Target, a UPF0033 domain-containing protein from Hyphomicrobiales: MFGIIMNSHKIDVSGYNCPIPVLKIKKAVKTLKKGERLKIIATDPMIKIDLPTFCRESNCKLIYIKDTEESIFCEIQVL

Starting minibinder: SNGSSDEDDRKLIIRLVGVVYLLAKPVIDKEGVDEDDVDEVAAAFKKVFPDAPLKSLKNHAKLLKENKKEVKAEAAAIAAAS

Predicted complex (target, then binder):
Amino acid sequence: MFGIIMNSHKIDVSGYNCPIPVLKIKKAVKTLKKGERLKIIATDPMIKIDLPTFCRESNCKLIYIKDTEESIFCEIQVL
Amino acid sequence: SNGSSDEDDRKLIIRLVGVVYLLAKPVIDKEGVDEDDVDEVAAAFKKVFPDAPLKSLKNHAKLLKENKKEVKAEAAAIAAAS
Repeated sequence: MFGIIMNSHKIDVSGYNCPIPVLKIKKAVKTLKKGERLKIIATDPMIKIDLPTFCRESNCKLIYIKDTEESIFCEIQVL
Repeated sequence: SNGSSDEDDRKLIIRLVGVVYLLAKPVIDKEGVDEDDVDEVAAAFKKVFPDAPLKSLKNHAKLLKENKKEVKAEAAAIAAAS
């Protein structure tokens, strides 16, 4: 089977507090094409409020937010 | 980036703070919080978002103070769209 290389763009905004993580995510999304996904690593729990708001504003689909003890992992898709 | 990106960032910030303000509005109203007092607003936010770091809540409270008219208009628009 020919392996599909998922071009999974990533941004690490760990250590930043709101509103900086979402502003950085906004900049990263501007470089993405329709259908592409962005994986996010964050530490500020406000991202759980701010990221859904960003997705509604910017026509992105929120795929998941996964809260762990050390980090918050998120993925969004440009529509 | 360039051009109108600063205005786009500003509009996003207003929206982000608007949502947080809308969610905290019941606590703010019930307790008579001075919306111009960053520490009082951040404390009200902390009651609504107890897991959030105080620094992040103070950042939102400062942004509310700096942009009060626009944030309150945005919160009202969000509430009306529900």

All structures and effects on binding described here are computed predictions, not measurements.

## Variant 1

How would binding to the target shift if the binder took on Leu12Ile?

Result: It is predicted to weaken, so the starting sequence remains the working design. In the binder's first helix, Leu12 rests against target Val22, Lys26 and Phe54. Isoleucine keeps Phe54 but trades the others for Glu57, suggesting that its earlier branching fits this largely nonpolar patch less well.

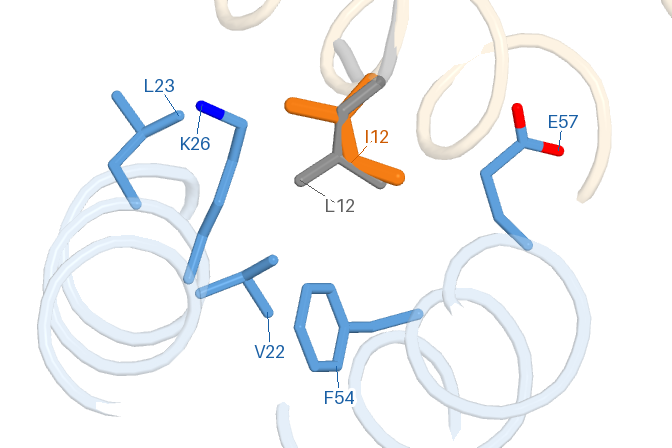
Leu12Ile beside target Val22, Lys26, Phe54 and Glu57, with the old side chain gray, the new one orange and target residues blue. Each close-up shows one of several predicted models, with close polar atoms joined by dashes; a bond that most other predictions lack is treated as absent in the text.

## Variant 2

Does Arg15Lys make a better, worse or equivalent binder?

Result: Better, by prediction, and Lys15 joins the working design. Arg15, in helix 1, touches target Thr53 and forms a salt bridge with Glu57, but lies near the target's positive Arg56. Lysine keeps the bridge without that close approach, which may ease repulsion.

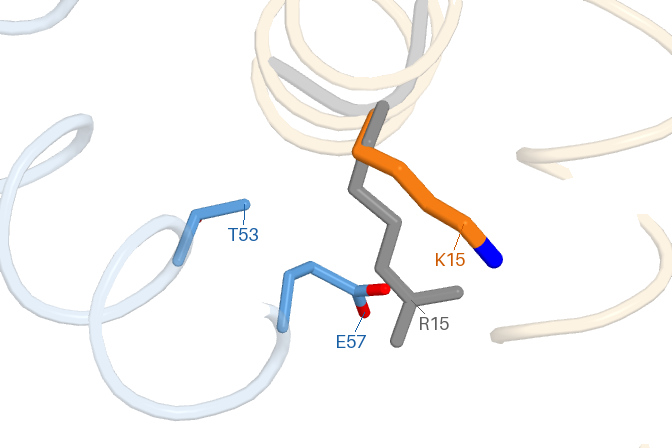
Arg15Lys with target Thr53 and Glu57.

## Variant 3

Should a binder with Phe49Leu and Asn59Glu take priority?

Result: No, predicted binding falls, and neither is kept. At loop position 49, leucine preserves phenylalanine's contacts with target Met46 and Ile49. In helix 3, glutamate loses Asn59's hydrogen bond to the target's Cys18 backbone. That loss is a plausible cause, but other contacts also shift, and neither substitution is tested alone.

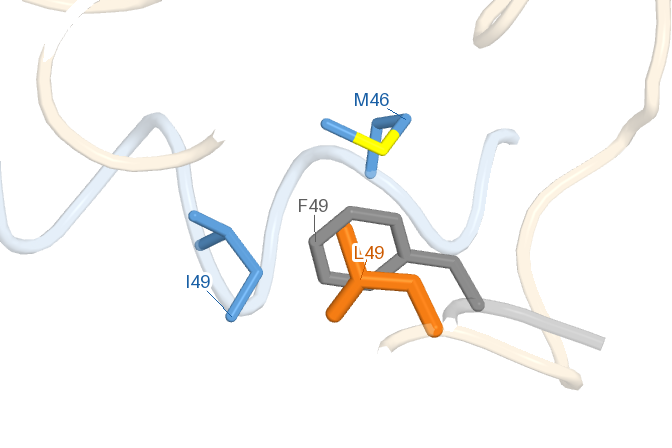
Phe49Leu with target Met46 and Ile49.

## Variant 4

What would Val20Thr do to binding?

Result: Little change is expected, and Val20 stays. This helix 1 valine only grazes target Met46, Ile49 and Asp50. Threonine is similar in size and just as loosely engaged, which may be why its hydroxyl group is tolerated.

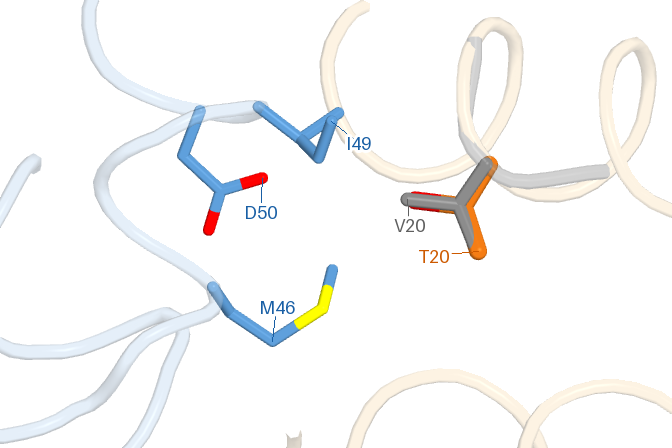
Val20Thr near target Met46, Ile49 and Asp50.

## Variant 5

Is the binder better, worse or equivalent with Asp9Trp?

Result: Far worse in the prediction, so Asp9 stays. From helix 1, aspartate touches target Leu23 and forms a salt bridge with Lys26. Tryptophan meets both and reaches Lys27, but cannot pair charges. Beside these lysines, a negative charge appears more valuable than added bulk.

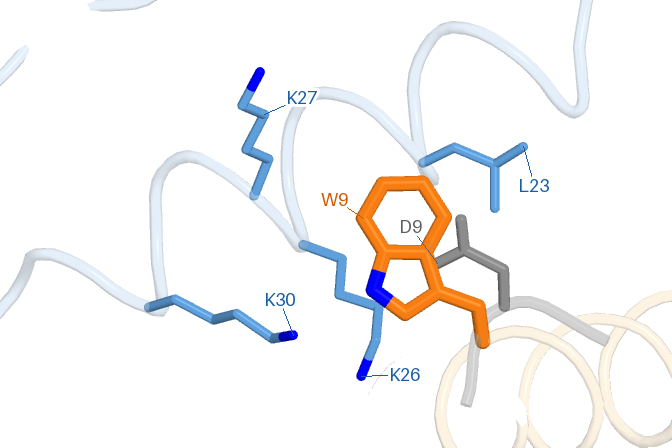
Asp9Trp with target Leu23, Lys26, Lys27 and Lys30.

## Variant 6

Is Val19Ala worth prioritizing?

Result: No, modelled binding drops, and the working design keeps valine. Val19, in helix 1, lies against target Thr53, which alanine scarcely reaches. The shorter side chain probably gives up useful packing.

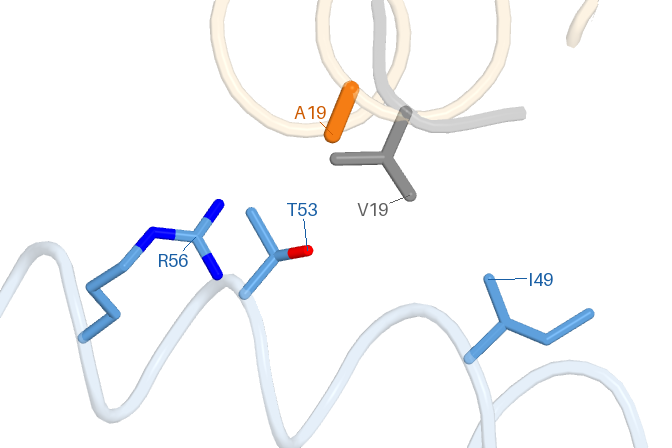
Val19Ala with target Ile49, Thr53 and Arg56.

## Variant 7

How would binding respond to Leu63Glu?

Result: It is predicted to hold about level, and Leu63 stays. Leucine in helix 3 touches target Pro19, whereas glutamate finds no lasting partner. Binder Ile13 now meets Pro19, so the lost contact may be either minor or compensated.

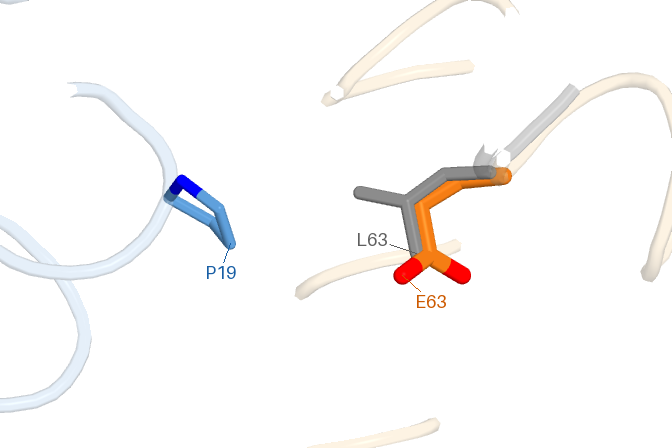
Leu63Glu with target Pro19.

## Variant 8

Evaluate Leu12Trp: better, worse or equivalent?

Result: A far worse predicted binder, so it is set aside. Tryptophan retains leucine's contacts with target Lys26 and Phe54 and adds Glu57 and Ser58, while binder Asp8 gains a salt bridge to Lys26. These gains do not explain the decline, though the large ring may fit poorly where leucine sat.

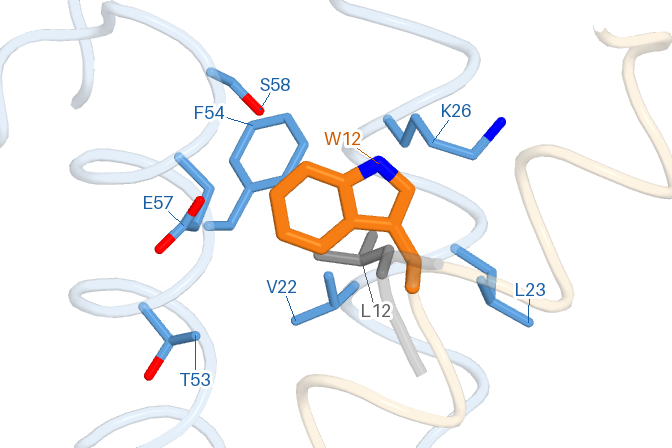
Leu12Trp with target Lys26, Phe54, Glu57 and Ser58.

## Variant 9

Should Leu12Tyr be among the first binders made?

Result: No, computed binding falls sharply, and Leu12 remains. Tyrosine touches target Lys26, Phe54 and Glu57 and hydrogen-bonds to Ser58, and the bridge from binder Asp8 appears again. Taken with isoleucine and tryptophan, this suggests that leucine's shape matters more than extra contacts.

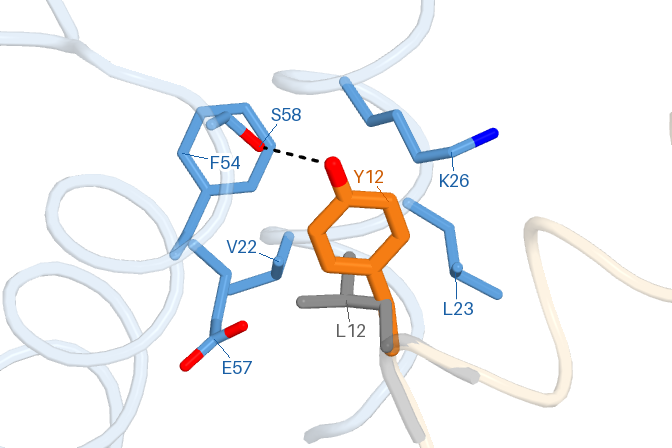
Leu12Tyr with target Lys26, Phe54, Glu57 and Ser58.

## Variant 10

How would binding shift with Phe49Asn and Lys55Met together?

Result: It is expected to weaken greatly, and both are dropped. In the loop, asparagine still meets target Ile49 but loses Met46, as does binder Ala52. In helix 3, methionine gives up Lys55's contact with target Asn17. A new salt bridge from binder Asp51 to target Lys48 does not rescue the design. Reduced nonpolar cover over Met46 may matter, but either substitution could be responsible.

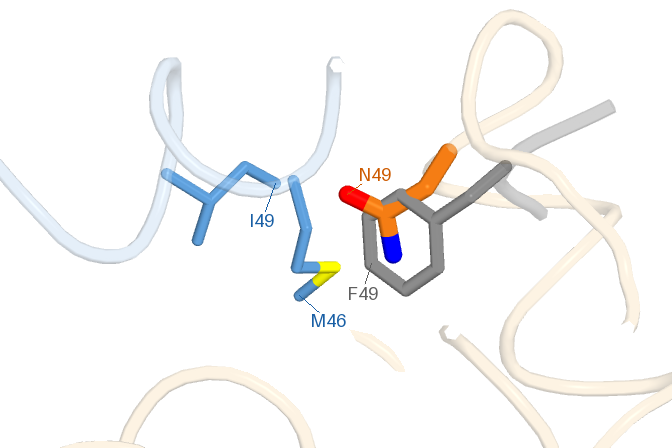
Phe49Asn with target Met46 and Ile49.

## Variant 11

Do Asn2Ser and Leu23Lys give a better, worse or equivalent binder?

Result: A better one is predicted, and both enter the working design. Loop position 2 makes no persistent target contact before or after. In helix 1, binder Leu23 touches target Ile49, while lysine has no settled partner. Elsewhere, binder Ser56 and Leu57 reach target Met46 as Phe49 leaves it, and binder His60 meets target Pro19. This rearrangement may help, but neither substitution can be credited alone.

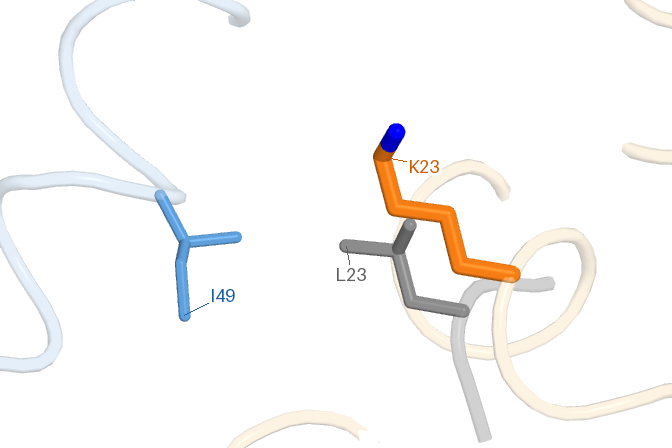
Binder Leu23Lys with target Ile49.

## Variant 12

Does Asp51Asn deserve priority?

Result: Not particularly, since predicted binding is about the same, and Asp51 stays. Both loop residues only brush target Pro45, so the charge seems to contribute little here.

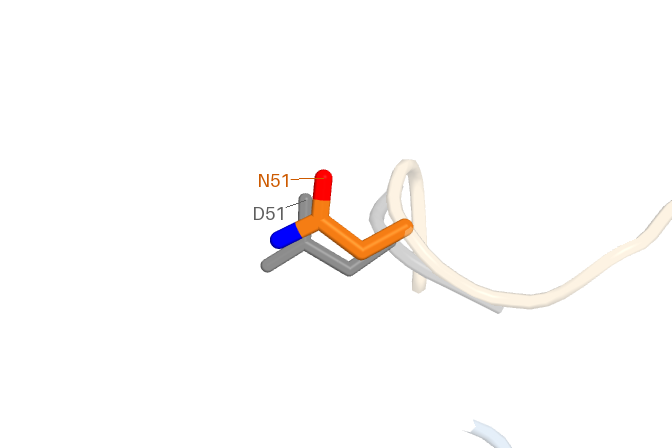
Asp51Asn, with no target residue near enough to show.

## Variant 13

What happens to binding with His60Tyr?

Result: It is predicted to strengthen, and Tyr60 is carried forward. In helix 3, histidine sits against target Cys18, Pro19 and Met46 and hydrogen-bonds to Asp50. Tyrosine keeps all of this and also leans on Asp50. Nearby, binder Phe49 regains target Met46 as Ser56 and Leu57 release it, and binder Lys23 reaches target Ile49. A less polar side chain may suit this largely hydrophobic patch.

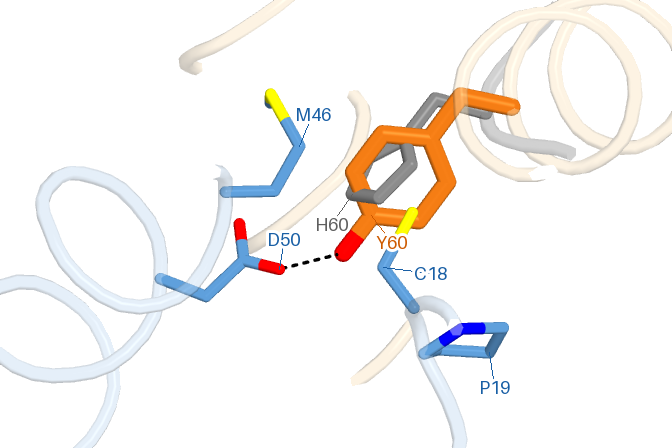
His60Tyr with target Cys18, Pro19, Met46 and Asp50.

## Variant 14

Is Tyr60Met better, worse or equivalent?

Result: About equivalent by prediction, so Tyr60 stays. Methionine keeps only the contact with target Cys18, losing Pro19, Met46 and the hydrogen bond to Asp50. The contacts do not explain the tie, but it suggests that hydrophobic character matters more here than the hydrogen bond.

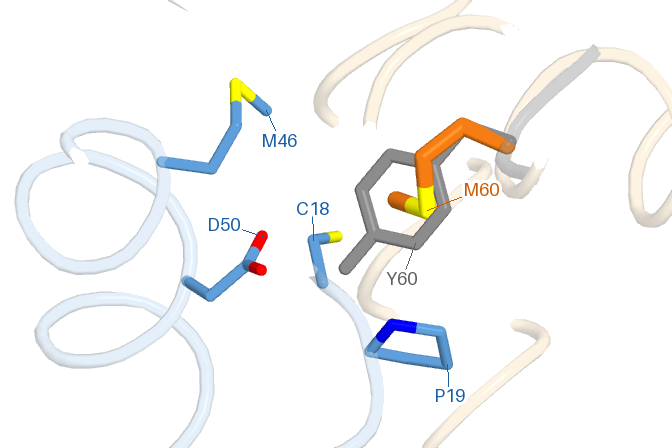
Tyr60Met with target Cys18, Pro19, Met46 and Asp50.

## Variant 15

Would you prioritize Val20Arg?

Result: No, expected binding drops steeply, and Val20 is retained. Unlike the lightly engaged valine, arginine presses against target Met46 and forms a salt bridge with Asp50. However, binder Pro53 loses target Asp44, and binder Lys55 and Ser56 lose their contact and hydrogen bond, respectively, with target Asn17. Since threonine is tolerated, arginine's bulk may be displacing the neighboring interface.

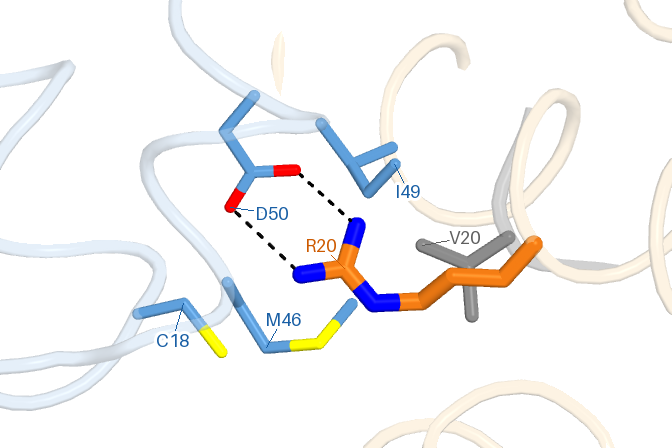
Val20Arg with target Cys18, Met46, Ile49 and Asp50.

## Variant 16

How would Gly18Ala affect binding?

Result: No real shift is predicted, and Gly18 stays. Neither residue makes a lasting target contact from this helix 1 position. Alanine generally favors helices, but no benefit shows here.

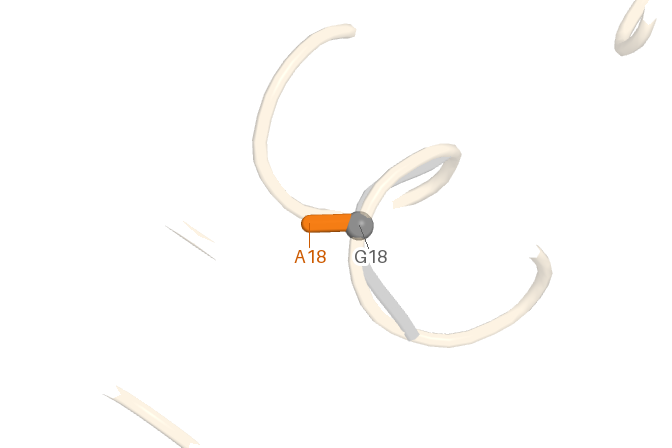
Gly18Ala, with no target residue close enough to draw.

## Variant 17

Evaluate Pro53Phe with Ser56His: better, worse or equivalent?

Result: Predicted binding is far worse, and neither is adopted. Loop residue Pro53 rests on target Asp44 and Pro45, whereas phenylalanine meets Pro45, Met46 and Ile49. In helix 3, histidine still touches target Asn17 and Asp44 but lacks Ser56's hydrogen bonds to them. Binder Phe49 and Ala52 also lose target Met46. The larger residues may disrupt a close fit, though their effects cannot be separated.

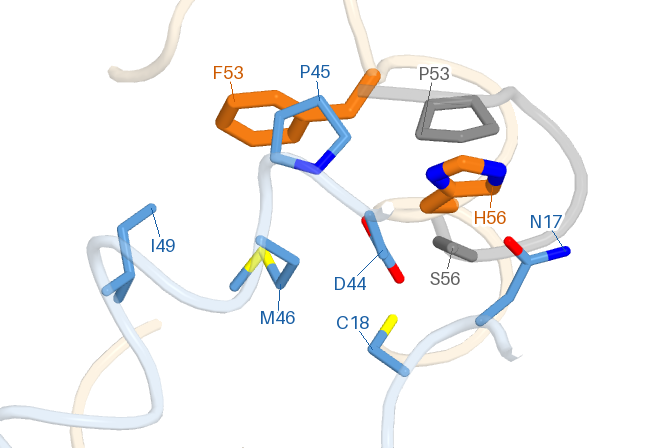
Pro53Phe and Ser56His with target Asn17, Asp44, Pro45, Met46 and Ile49.

## The final design

The best design comes from variant 13 and carries Asn2Ser, Arg15Lys, Leu23Lys and His60Tyr. It is predicted to bind far better than the start, with a confidently modelled interface.

Final sequence: SSGSSDEDDRKLIIKLVGVVYLKAKPVIDKEGVDEDDVDEVAAAFKKVFPDAPLKSLKNYAKLLKENKKEVKAEAAAIAAAS

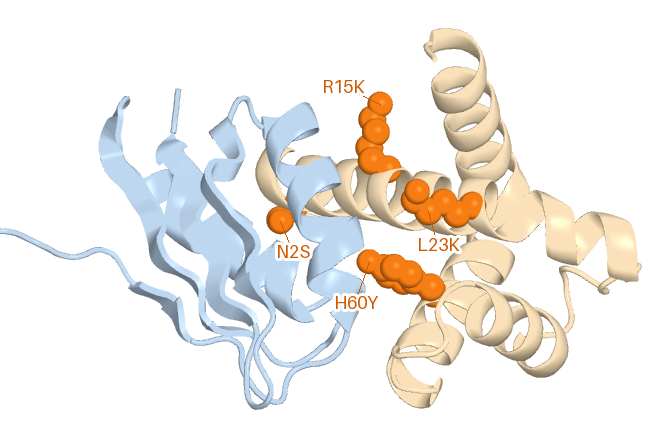
The final complex, with the target pale blue, the binder pale orange and side chains changed from the start as orange spheres.

## What this target wants

Along binder helix 1, the predictions favor an acidic residue at 9 for target Lys26, leucine at 12 against target Val22 and Phe54, lysine at 15 for target Glu57, and valine rather than alanine at 19 against target Thr53. Position 20 does best kept small.

In the loop and helix 3, they favor tyrosine or methionine at 60, beside target Cys18. Paired substitutions give more tentative support for keeping Phe49 over target Met46 and Ile49, Pro53 by target Asp44 and Pro45, and the small hydrogen-bonding residues Ser56 and Asn59 facing target Asn17, Asp44 and the Cys18 backbone. Binder Ser2 and Lys23 are supported only as a pair, while positions 18, 51 and 63 tolerate the substitutions tried.

Above all, the predictions argue against bulky residues at binder positions 9, 12 and 20, even when they add contacts or a salt bridge.